The target is a bacterial Trp-rich protein of the TIGR02450 family. The site bound by this antibody Fv in the models combines a lysine-rich, partly aromatic loop near the N terminus with neighbouring strands that expose valines and basic side chains.

Target sequence: MAKKKQKFPYLVGSKWTAQQKVDGWRHFVVVNRKNEGKWLFAEMVAACDPNVRFWLNAKLLKDRSQWQAGWQSLKDLAELNELATGEY

Starting Fv: VH: EVQLVQSGAEVKKPGESLKISCKGSGYNFADYDIGWVRQMPGKGLEWMGIIFVVVSITRYSPSFQGQVTISADKSITTAYLQWSSLKASDTAMYYCARFDMNTHESYWGQGTLVTVSS VL: DIVMTQTPLSSPVTLGQPASISCRSSQSLYENEELNVLSWLQQRPGQPPRLLIYDASTRFSGVPDRFSGSGAGTDFTLKISRVEAEDVGVYYCMQLKDLPATFGGGTKVEIK

Residues are numbered sequentially along each chain, not by an antibody scheme. Nothing here is measured: structures and binding effects alike are computational predictions.

The first design, VH N102Y in CDR-H3, is predicted to be harmless but no improvement. The asparagine lies against target Y10 and hydrogen bonds to it, whereas the tyrosine rests on target P9. VL V37 picks up target Y10 while VL E34 leaves target K7, so the exchange may simply balance out. The asparagine stays.

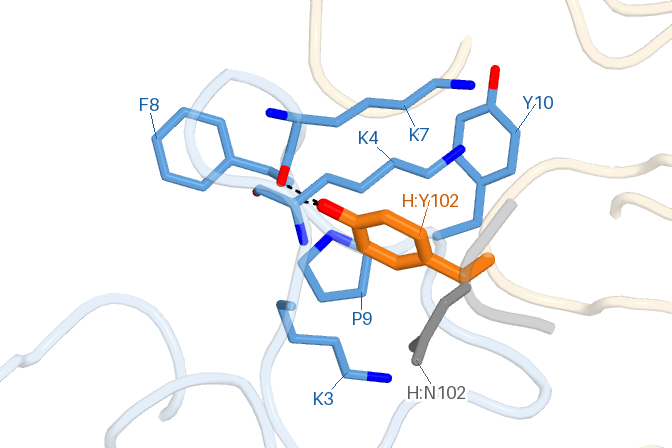
VH N102Y, with the old side chain in gray, the new one in orange and target residues, including K7, F8, P9 and Y10, in blue. Only one of the repeated predictions is pictured each time, with dashes for its possible hydrogen bonds; the text counts only contacts that most of the models share.

VH V55Y in CDR-H2 is predicted to weaken binding greatly and is dropped. The valine fits against target V29, V45 and A47, a patch of small hydrophobic side chains. With tyrosine, the complex cannot be modelled reliably. The ring is probably too large for the patch, though there is no dependable structure to confirm it.

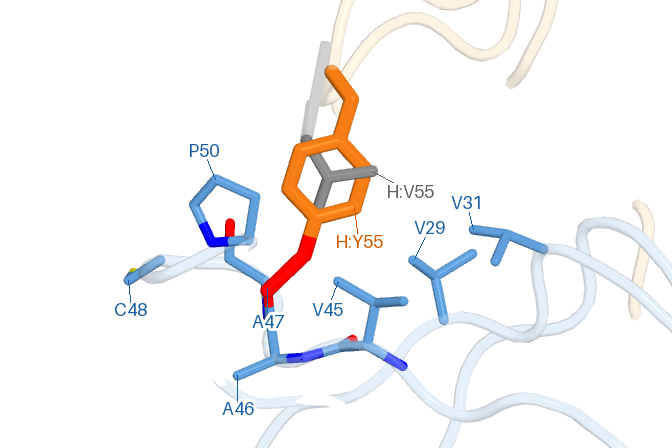
VH V55Y beside target V29, V45, A47 and P50.

With VH N102L, predicted affinity is about the same, and the edit is not kept. Leucine gives up the hydrogen bonds to target Y10 and only brushes Y10, G13 and S14. The backbone hydrogen bond between VH D31 and target K15 also goes. As with tyrosine, the asparagine's polar contacts appear dispensable.

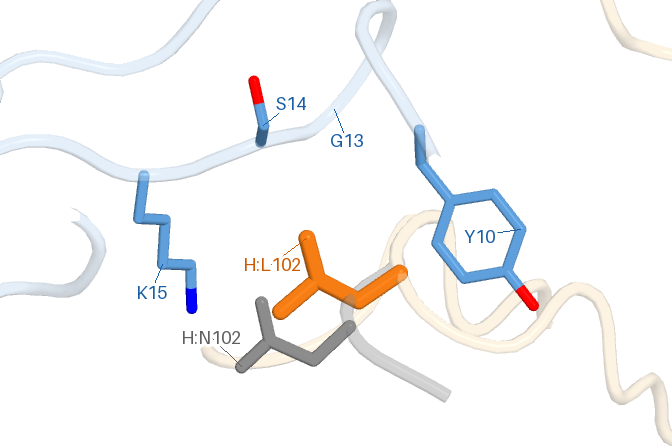
VH N102L near target Y10, G13, S14 and K15.

VL D98I in CDR-L3 is predicted to be neutral and is set aside. The aspartate leans on target R33, while the isoleucine finds no lasting partner. Gains elsewhere, including a salt bridge from VH D33 to target K15, may offset lost packing around target Y10 and V12.

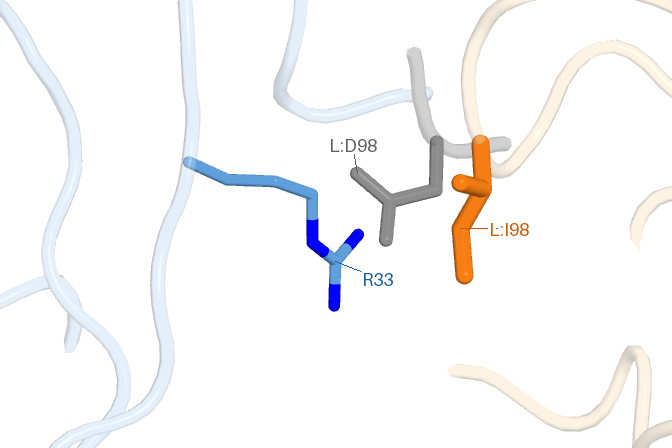
VL D98I with target R33.

VL L96I, in the same loop, is predicted to strengthen binding, and this becomes the working design. Leucine makes no consistent target contact, but isoleucine reaches target Y10. Moving the branch closer to the backbone plausibly presents a better hydrophobic surface to the ring. The heavy chain adjusts too: VH D31 meets target W71, VH V54 meets target A47, and VH R59 hydrogen bonds to the backbone of target V31, although some other packing on target Y10 and V12 is lost.

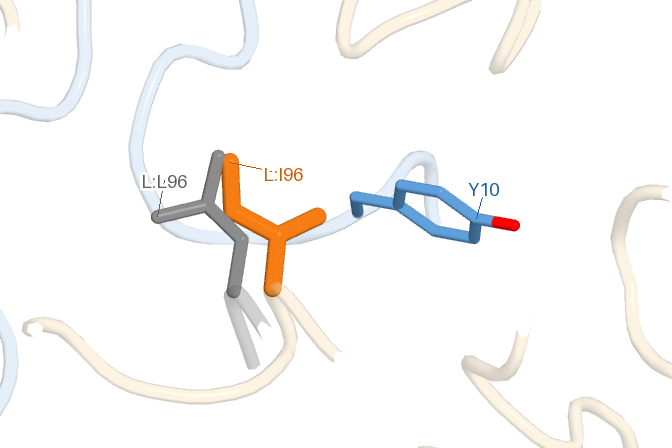
VL L96I with target Y10.

VH V53P in CDR-H2 leaves predicted binding essentially unchanged, so valine remains. Neither residue engages the target steadily, and the loop apparently accepts proline's restricted backbone without benefiting from it.

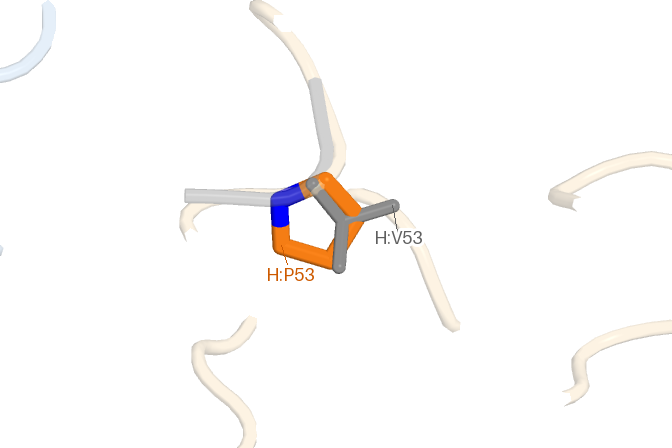
VH V53P, with no target residue close enough to draw.

The design carrying VH F99L in CDR-H3 is predicted to bind more tightly, and the edit joins VL L96I in the working design. Neither phenylalanine nor leucine has a stable target contact, so the contacts do not explain the gain. A smaller side chain might let the loop settle differently, but that is conjecture.

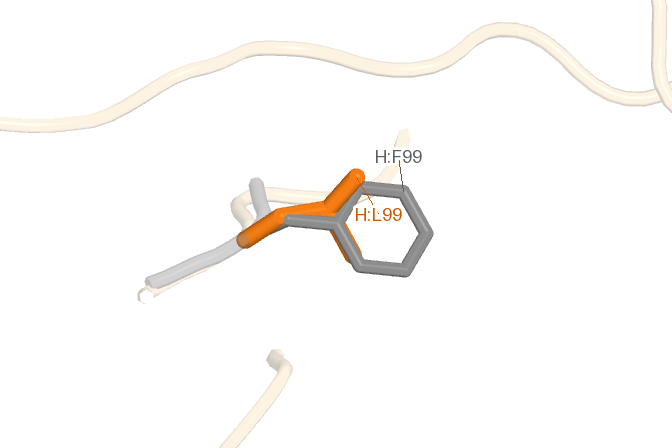
VH F99L, with no target residue within drawing range.

VH F52W in CDR-H2 is predicted to be harmful. Phenylalanine covers target V12, G13 and V31, where the glycine leaves room for a flat ring to approach the backbone. Tryptophan keeps those partners and adds target V29, yet the larger ring presumably fits less comfortably. Touching more of the target need not help, and phenylalanine is retained.

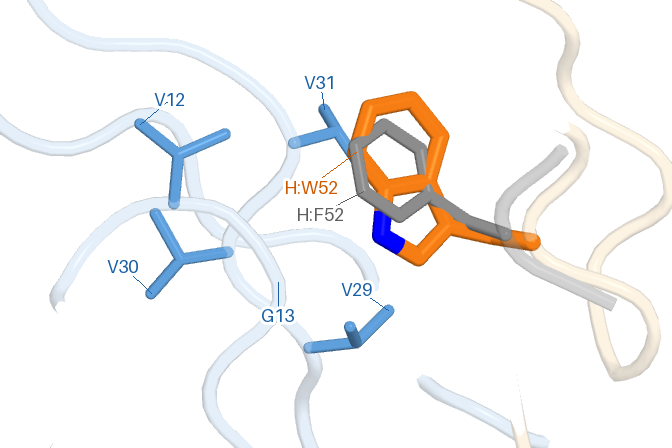
VH F52W against target V12, G13, V29 and V31.

VH H104G in CDR-H3 is predicted to be harmless, without a gain that would carry it forward. In the working design, histidine contacts target K7 and Y10 and hydrogen bonds to the backbone of target F8. Glycine merely skims K7 and Y10. Its neighbours may compensate: VH T103 gains a backbone hydrogen bond with target K7, VH M101 reaches target V12, and VH N102 reaches target S14.

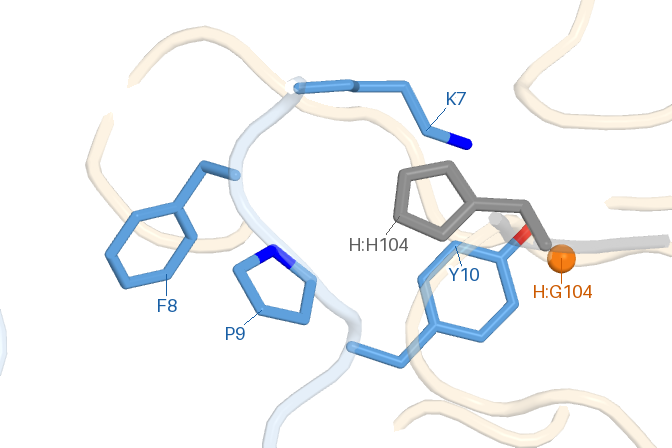
VH H104G alongside target K7, F8, P9 and Y10.

Predicted affinity is lower with the reversion VL I96L. This position loses its contact with target Y10, and VL K97 no longer lies against target R33. The preference for isoleucine thus holds with VH L99 present, and since the side chains are isomers, it likely reflects shape. Isoleucine stays.

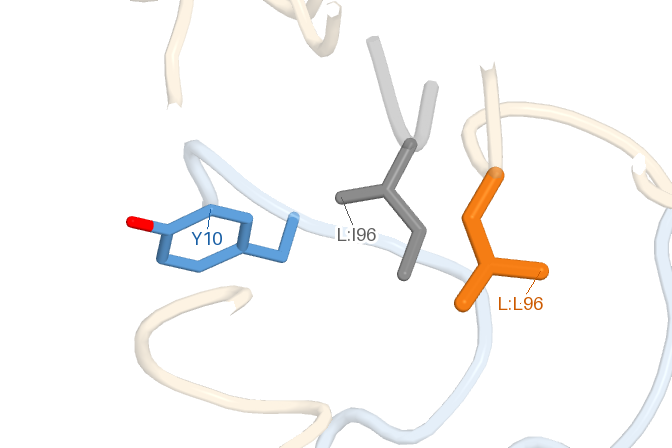
VL I96L with target Y10.

VH Y32E in CDR-H1 is predicted to be helpful and enters the working design. Tyrosine and glutamate both sit at the edge of contact with target K15, and the only new contact is between VH N102 and target S14. The glutamate forms no salt bridge, but longer-range attraction to the lysine is a reasonable explanation.

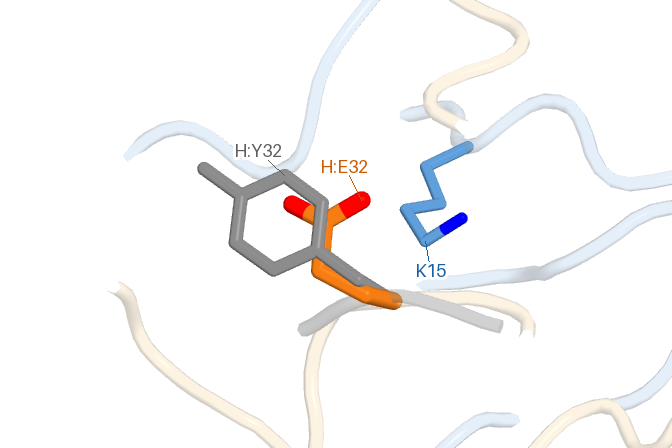
VH Y32E near target K15.

With VH M101I in CDR-H3, the Fv is predicted to bind much more weakly, so methionine is kept. Both side chains lie over target Y10, G13 and S14, but only with methionine does the main chain hydrogen bond to that of Y10. The losses spread to the salt bridge from VH D33 to target K15, the contact of VH V54 with target A47, and the hydrogen bond from VH R59 to target V31. Branching next to the backbone may displace the loop and shift the whole heavy chain on the site.

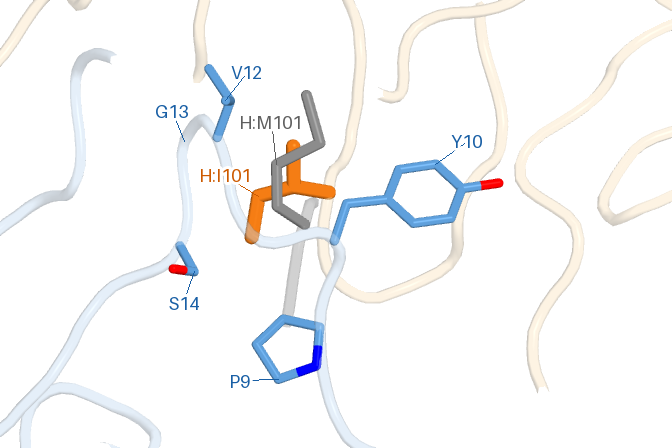
VH M101I among target Y10, V12, G13 and S14.

VH E32D makes no appreciable difference to predicted affinity, and glutamate remains. The shorter acid has the same marginal contact with target K15, which fits the idea that charge matters more than reach here.

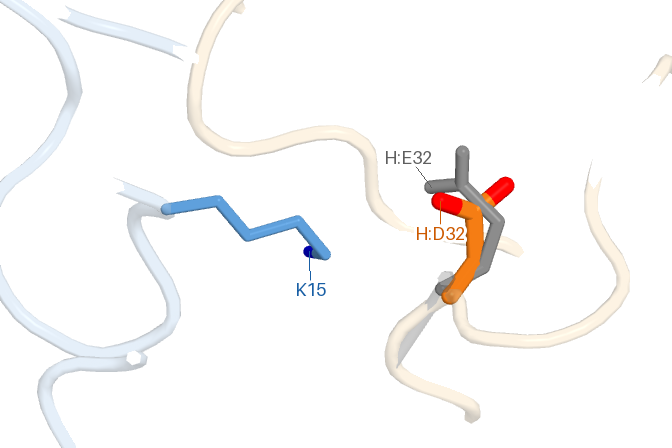
VH E32D near target K15.

VL N32W in CDR-L1 is predicted to bind about as well as the working design and is not adopted. Asparagine touches target F8 and K62. Tryptophan keeps both, extends to target L11 and L61, and hydrogen bonds to the backbone of target P9, while VH N102 loses target S14. The cost of accommodating the ring may cancel the value of its broader footprint.

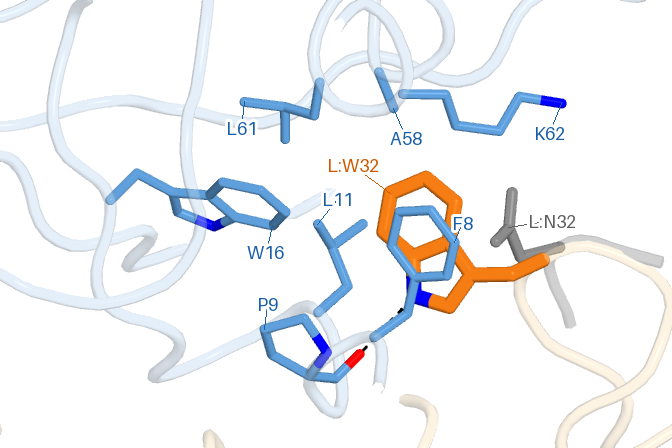
VL N32W among target F8, P9, L11, L61 and K62.

VH V54T in CDR-H2 is predicted to be neutral, leaving valine in place. Threonine has nearly the same shape and sits against the same target residues, A47 and W71, suggesting that this spot tolerates a hydroxyl when the shape is preserved.

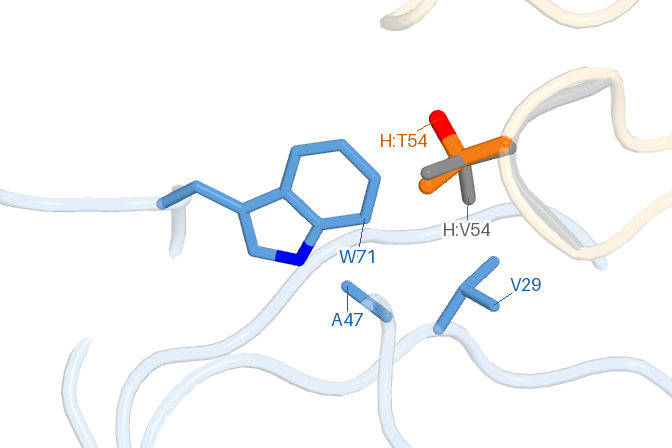
VH V54T beside target V29, A47 and W71.

The best design overall combines VL L96I, VH F99L and VH Y32E. It is predicted to bind far more tightly than the start, with a confidently modelled interface.

Final Fv: VH: EVQLVQSGAEVKKPGESLKISCKGSGYNFADEDIGWVRQMPGKGLEWMGIIFVVVSITRYSPSFQGQVTISADKSITTAYLQWSSLKASDTAMYYCARLDMNTHESYWGQGTLVTVSS VL: DIVMTQTPLSSPVTLGQPASISCRSSQSLYENEELNVLSWLQQRPGQPPRLLIYDASTRFSGVPDRFSGSGAGTDFTLKISRVEAEDVGVYYCMQIKDLPATFGGGTKVEIK

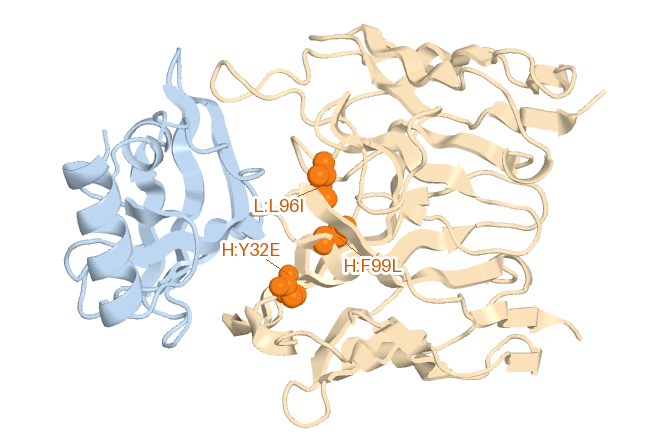
The whole final complex, with the target in pale blue, the binder in pale orange and the side chains that differ from the start as orange spheres.

The predictions favor a binder that surrounds target Y10 and lays closely fitting hydrophobic groups on the adjacent strands. Around Y10, that means isoleucine at VL 96 and unbranched methionine at VH 101, with its main-chain hydrogen bond intact. On the strands, it means phenylalanine at VH 52 and a small side chain such as valine at VH 55, supported by VH I57. Acidic residues complement the basic surroundings: VH D33 pairs with target K15, and VL E31, E34 and D55 pair with target R33, K5 and K7, respectively, although these positions are not themselves varied. Either acid suits VH 32, and leucine is preferred to phenylalanine at VH 99.

The predictions argue against larger rings at VH 52 and 55, isoleucine at VH 101 and leucine at VL 96. VH 53, 54, 102 and 104 and VL 32 and 98 accept the replacements tried without improving, so added contact alone is a poor guide to predicted affinity for this target.